User: My target is a bacterial addiction module toxin.

Target sequence: MWEVLESRLCKRQLKRAPKEVVKQYEAWKEVVQASGPRALRLIPGYRDHALKGEWKGARSSYLTKKWRVLYVVEGDRFEVLVLEVNPHDY

Starting minibinder, 64 residues: QHKYAELFKGENGEVKRRIVQHLEVMHPGDEEAFDASVEMLKDFTPEELTNLLKVLDKMAAAAQ

Here is the predicted structure of the unmutated complex.
Amino acid sequence: MWEVLESRLCKRQLKRAPKEVVKQYEAWKEVVQASGPRALRLIPGYRDHALKGEWKGARSSYLTKKWRVLYVVEGDRFEVLVLEVNPHDY
Amino acid sequence: QHKYAELFKGENGEVKRRIVQHLEVMHPGDEEAFDASVEMLKDFTPEELTNLLKVLDKMAAAAQ
């Protein structure tokens, strides 16, 4: 029911990501497609949370300790747009 | 086991129990996040719970 759309940027990032990150991303997509983005908050390892500041309106889930998915939800359309899949080195 | 007994009774109790088993394995040691996740199951429809369990089963099988 839910669709996951991918930005051009995130597609490039996924092509260069480690295989383990790509595997975790595919599992993440399956959760969203099956049960919607709210289900991400049920899985503790994702640490899914709303972003603030200039990213207000977007959300983040961790795929590994270093890599995360940045995305927005279009609930009226049952769509999630993945903006980026990138390493978080803070 | 007594902590969530009411949640597992009624409609979809077995599905919820199996989902909770997956959550325990996925993040042992983070009880606050675990407890919050279990409470959120009350907000999901039967269809969403069934679909979530299927995905969690697939994820667990792939991890072996």

What is the site like?

Model: It is mostly helical, with nonpolar target residues such as V31, A34, A39, L42, I43 and P44 alongside polar S35 and charged E30, R38 and R41. All structures and binding effects here are computed by a model, not measured.

User: What do the binder mutations L41I, F44W and V55Y do?

Model: The starting design has no reliable placement on the target, so the old contacts are unknown. This variant is predicted to bind worse. It has no dependable pose either, which leaves the loss unexplained, and the start remains the working design.

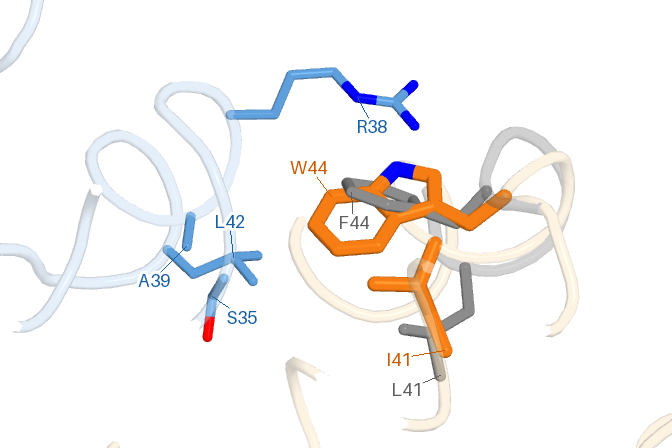
F44W and L41I, with the old binder laid onto the new pose, show old side chains in gray, new in orange and target S35, R38, A39 and L42 in blue. These views use one predicted model apiece and draw its polar contacts as dashes; only those that persist from model to model count as bonds in the text.

User: And M26L, S37N and D43E?

Model: These sit in helices 2 and 3, again without known contacts. Predicted affinity is lower. The pose is too uncertain to suggest why, and the mutations are dropped.

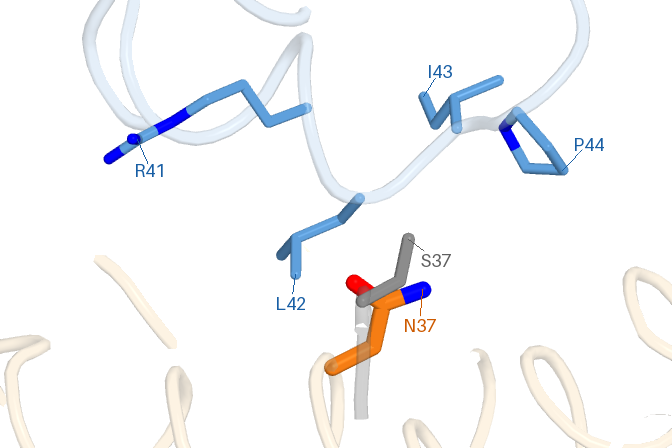
S37N is shown near target R41, L42, I43 and P44.

User: What if S37N and D43E come with N51G instead?

Model: N51, in helix 4, has no known partner either. Predicted binding is about unchanged, so the start stays. Contacts do emerge: N37 rests on target L42, E43 makes a salt bridge and backbone hydrogen bond with target R38, and G51 grazes target A34 and S35. Plausible contacts alone need not improve a design.

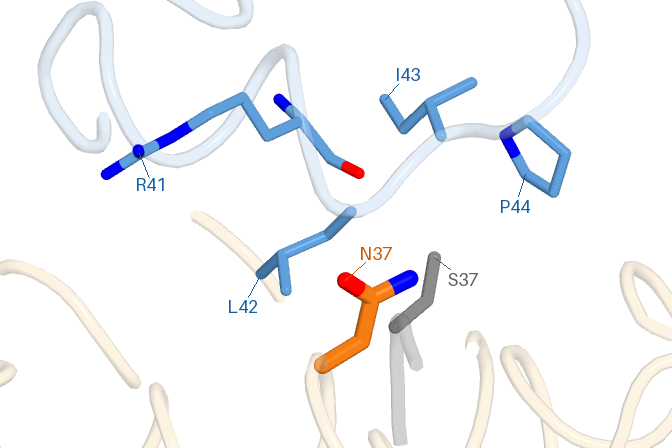
This variant's S37N appears beside target R41, L42, I43 and P44.

User: How about M26L, A33G and E39D?

Model: The old partners are unknown here too. The trio is expected to help and becomes the working design. L26 lies against target P44, a good nonpolar match, while G33 and D39 make no lasting target contact. M26L also appeared in a losing variant, so it cannot take sole credit.

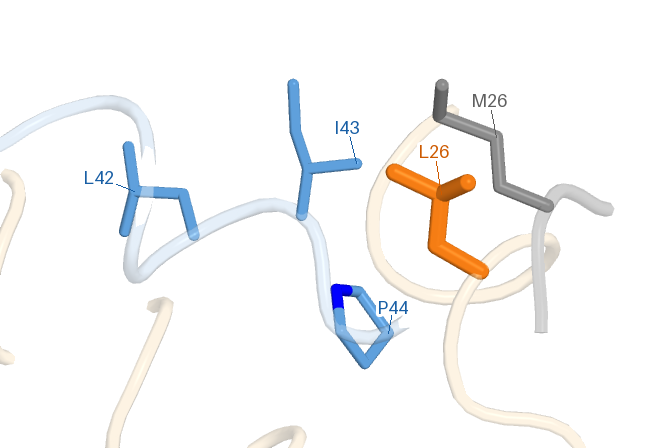
M26L is drawn with target L42, I43 and P44.

User: From there, what about D43V, F44L and E48Q?

Model: D43 makes a backbone hydrogen bond to target R38, and loop residue F44 covers target S35, R38, A39 and L42. E48 has a backbone hydrogen bond to target S35 and a salt bridge to target R38. The modelled interaction gets much weaker. No reliable pose survives, perhaps because both an aromatic ring and a charge pair are gone.

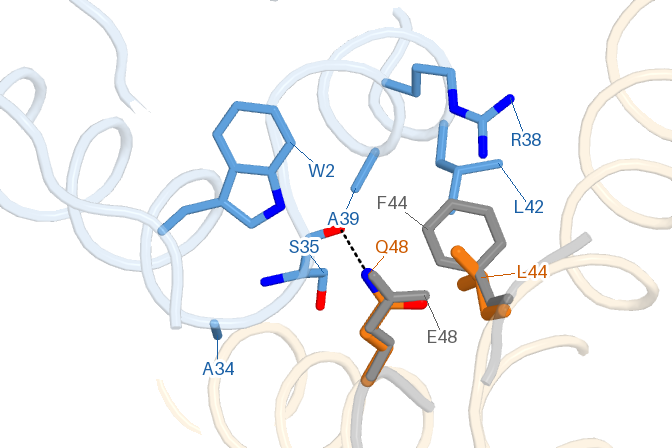
E48Q and F44L are shown with target S35, R38, A39 and L42.

User: Suppose F44L comes with E48K and L52K.

Model: F44 and E48 have those same contacts, and L52, in helix 4, makes a backbone hydrogen bond to target S35. This set is predicted to destabilize the complex greatly. Placement becomes uncertain. Two new lysines near target R38 could plausibly turn attraction into repulsion.

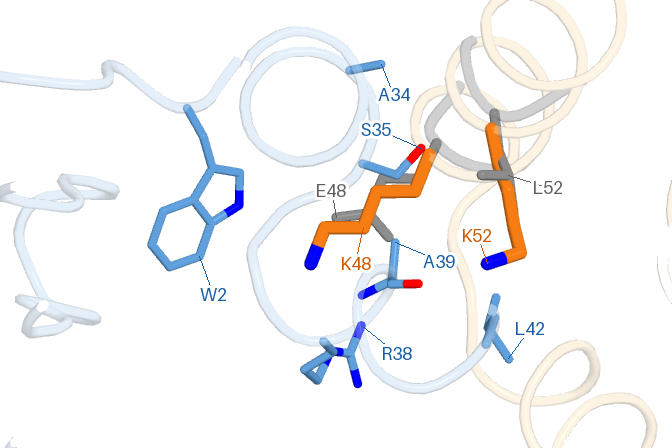
L52K and E48K are laid onto the earlier pose near target A34, S35 and R38.

User: What happens with E31Q, S37A and K54P?

Model: S37, in helix 3, skims target R41 and L42, while E31 and K54 have no steady target partner. Predicted affinity is much higher, and all three are carried forward. Only A37 brushes the target, at L42. Elsewhere, binder L41 now meets target L42, and L52 loses its hydrogen bond. The helices may have settled differently, but the contacts hardly explain so large a gain, especially as proline usually disrupts helices.

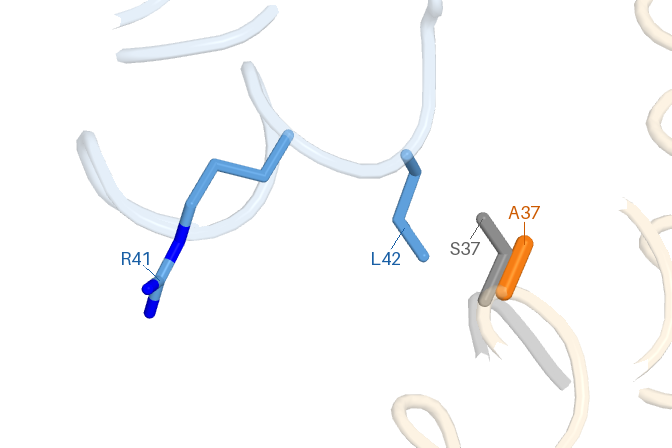
S37A is pictured beside target R41 and L42.

User: And L23R, L26G and L52N?

Model: These leucines lean on target L42, P44 and S35, respectively. Replacing them is expected to hurt badly. The binder has no clear position afterward, probably because arginine, glycine and asparagine cannot reproduce the nonpolar packing.

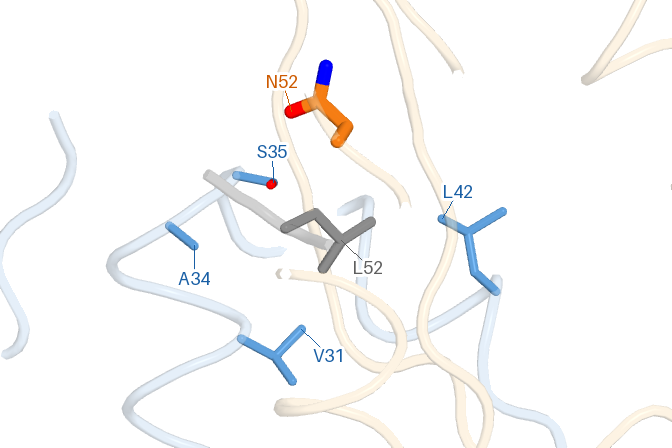
L52N is overlaid on the earlier pose with target V31, A34, S35 and L42.

User: What does a round with F44K, E48T and N51W give?

Model: F44 covers target R38, A39 and L42, E48 holds target S35 and R38, and N51 touches target A34. The variant is predicted to bind far worse. Its pose is unreliable. Losing the ring and salt bridge could account for that, as could crowding by tryptophan.

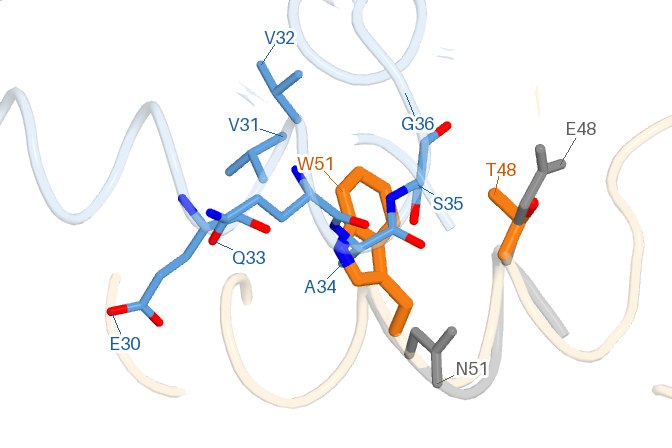
N51W and E48T are placed on the earlier pose beside target residues E30 through G36.

User: How do D43E, E48I and N51M fare?

Model: The old residues engage target R38, S35 and A34 as before. Predicted affinity falls sharply. I48 keeps the contacts with target S35 and M51 still meets target A34, but the salt bridge is gone and E43 scarcely reaches target R38. L26 and K58 also stop packing against target P44 and E30, respectively. A looser hold on the arginine may shift the whole binder.

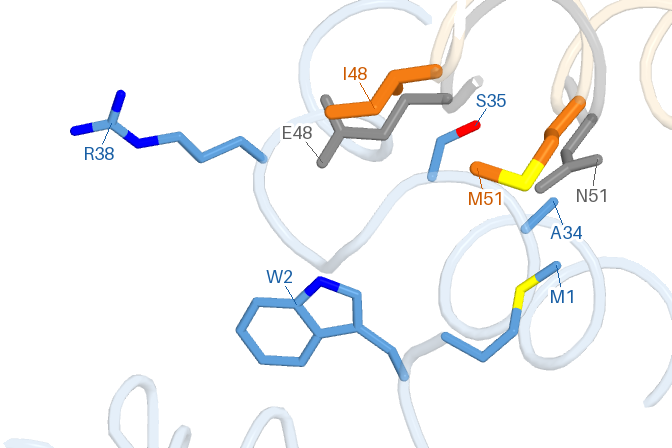
E48I and N51M appear with target A34, S35 and R38.

User: What about N51G, L56V and K58G?

Model: Along helix 4, N51 touches target A34, L56 meets target I43, and K58 forms a salt bridge with target E30. The modelled interaction gets far weaker. No trustworthy pose remains. The shorter side chains probably give up contacts, and two glycines may loosen the helix.

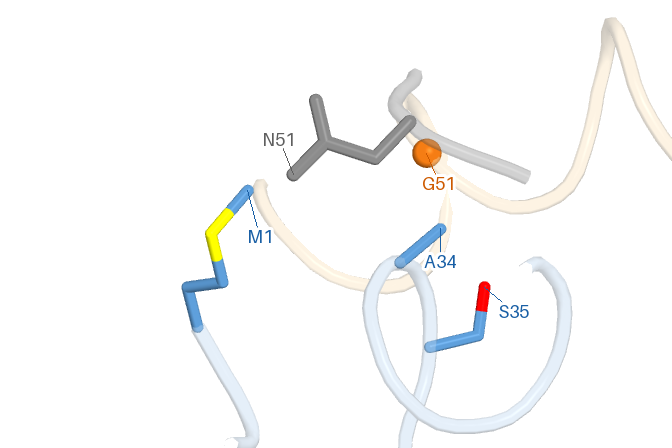
N51G is shown near target M1, A34 and S35.

User: And L23V, L26I and M40D?

Model: L23 sits against target L42, L26 against target P44, and M40 against target R41 and L42. These mutations are predicted to destabilize the complex severely. The new contacts are uncertain. Aspartate probably suits the target's leucine poorly, and valine and isoleucine, which branch near the backbone, favor helices less than leucine does.

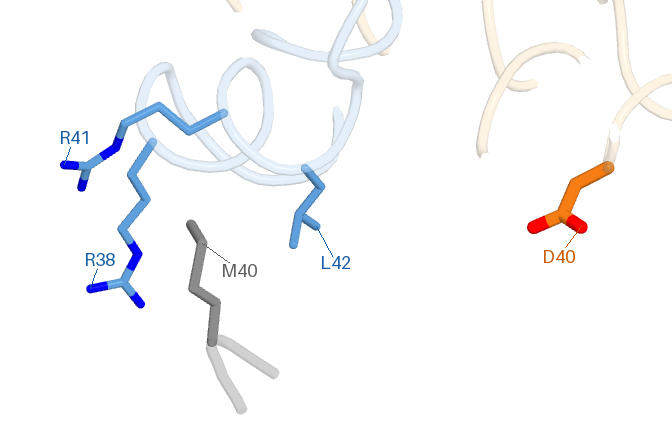
M40D is laid onto the earlier pose by target R38, R41 and L42.

User: What comes of V20A, D43E and P46A?

Model: Only D43 has a steady target contact, its backbone hydrogen bond to R38. The variant is predicted to bind much worse. E43 keeps that bond and A37 settles onto target L42, but L26 and K58 lose their packing on target P44 and E30. The previous round containing D43E lost the same contacts, which casts suspicion on the longer side chain without isolating it.

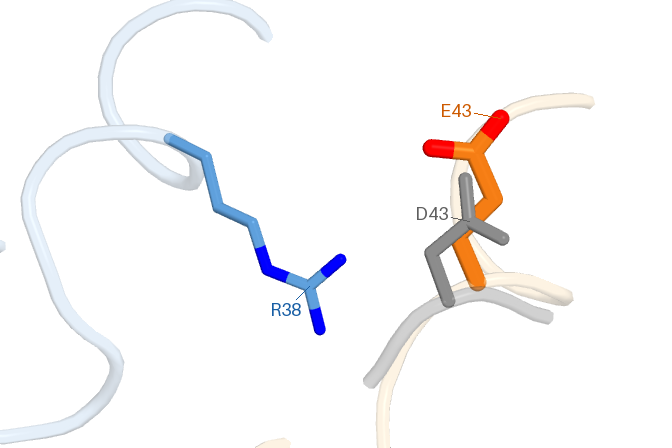
D43E is drawn with target R38.

User: What if V20A comes with Y4F and P28K?

Model: Neither V20, in helix 2, nor loop residues Y4 and P28 consistently touch the target. The modelled interaction gets stronger, making this the working design. The new residues also lack steady contacts, but L26 now reaches target I43 and H27 hydrogen bonds to the backbone of target L42, while M59 leaves target I43. The benefit looks indirect, perhaps from an adjustment at the end of helix 2.

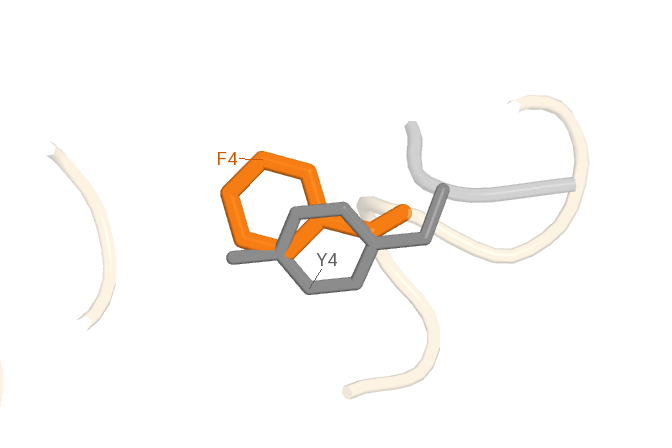
Y4F is shown with no target residue close enough to draw.

User: How about F44N, V55K and K58H?

Model: F44 still covers target R38, A39 and L42, V55 lies on target E30 and V31, and K58 pairs with target E30. Together the mutations are expected to hurt greatly. The binder cannot be placed reliably, possibly because two nonpolar side chains turn polar and mostly neutral histidine replaces a charged lysine.

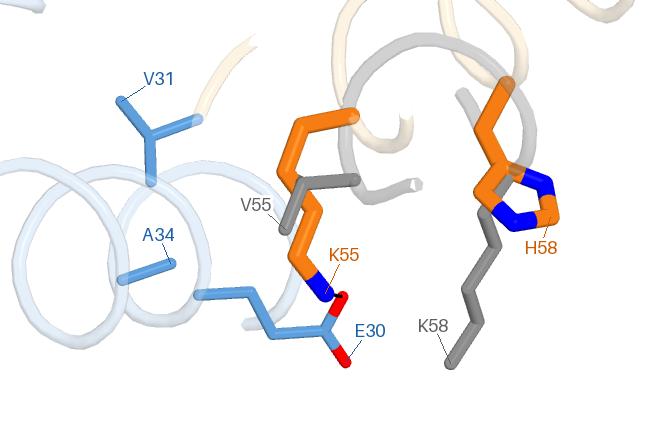
V55K and K58H appear beside target E30, V31 and A34.

User: And M40T, F44M and N51L?

Model: M40 touches target L42, F44 spans target R38, A39 and L42, and N51 meets target A34. Predicted affinity is far lower. T40 and L51 keep those partners, but M44 reaches only target L42. Binder L41 comes off that leucine, and M59 replaces L26 at target I43. Flexible methionine may lack the ring's breadth, although the other mutations could contribute.

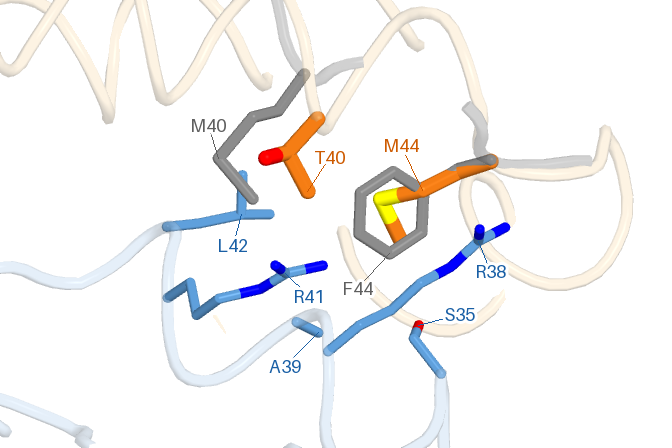
F44M and M40T are pictured with target S35, R38, A39, R41 and L42.

User: What do L26R, D43P and E48K do?

Model: L26 rests on target I43 and P44, D43 bonds to target R38, and E48 engages target S35 and R38. This variant is predicted to bind far worse. It has no dependable pose. Arginine may fit the nonpolar patch poorly, proline may distort helix 3, and lysine probably repels target R38.

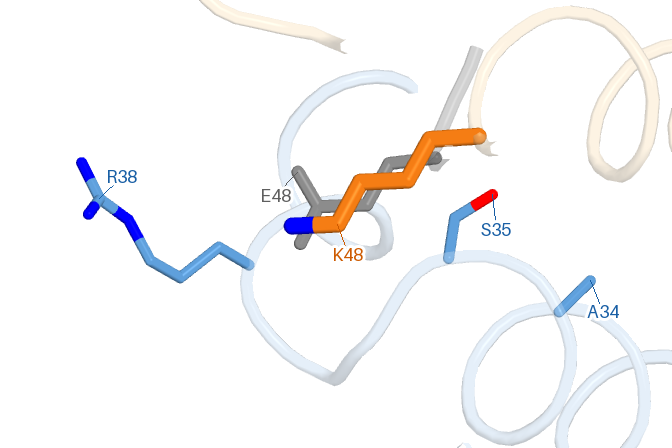
E48K is shown with target A34, S35 and R38.

User: Which design comes out best overall?

Model: The working design carrying Y4F, V20A, M26L, P28K, E31Q, A33G, S37A, E39D and K54P. It is predicted to bind far better than the start, and its interface is modelled with confidence.

Its sequence is: QHKFAELFKGENGEVKRRIAQHLEVLHKGDQEGFDAAVDMLKDFTPEELTNLLPVLDKMAAAAQ

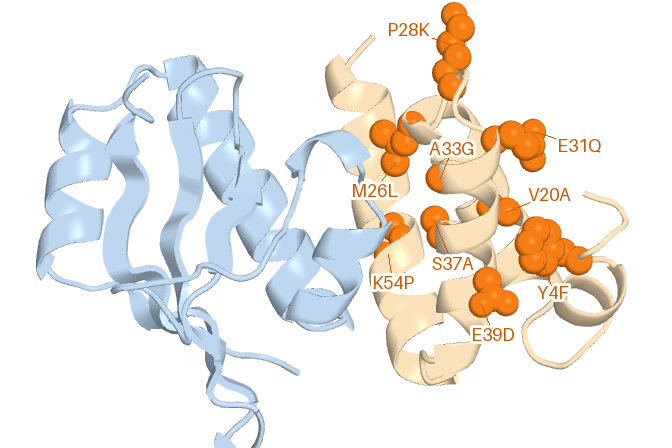
The final complex shows the target in pale blue, the binder in pale orange and side chains that differ from the start as orange spheres.

User: So what does this target want from a binder?

Model: The predictions favor nonpolar cover around target L42, supplied by binder L23, M40, L41 and aromatic F44, whose ring also spans target R38 and A39. Binder L26 extends that cover to target I43 and P44, and H27 offers a hydrogen bond to the backbone of target L42.

They also favor complementary charges along helix 4, with acidic E48 facing target R38 and basic K58 facing target E30. Between them, modestly sized N51, L52 and V55 fit against target A34, S35 and V31, respectively. At binder position 43, which makes a backbone hydrogen bond to target R38, no variant replacing aspartate did better.

The predictions argue against removing the ring at binder position 44, neutralizing or reversing E48, and putting charged residues or glycine where nonpolar side chains pack. Every round changed several residues, so these preferences are inferences. The later predicted gains left the main contact residues in place and came from mutations at the edge of the interface or away from it.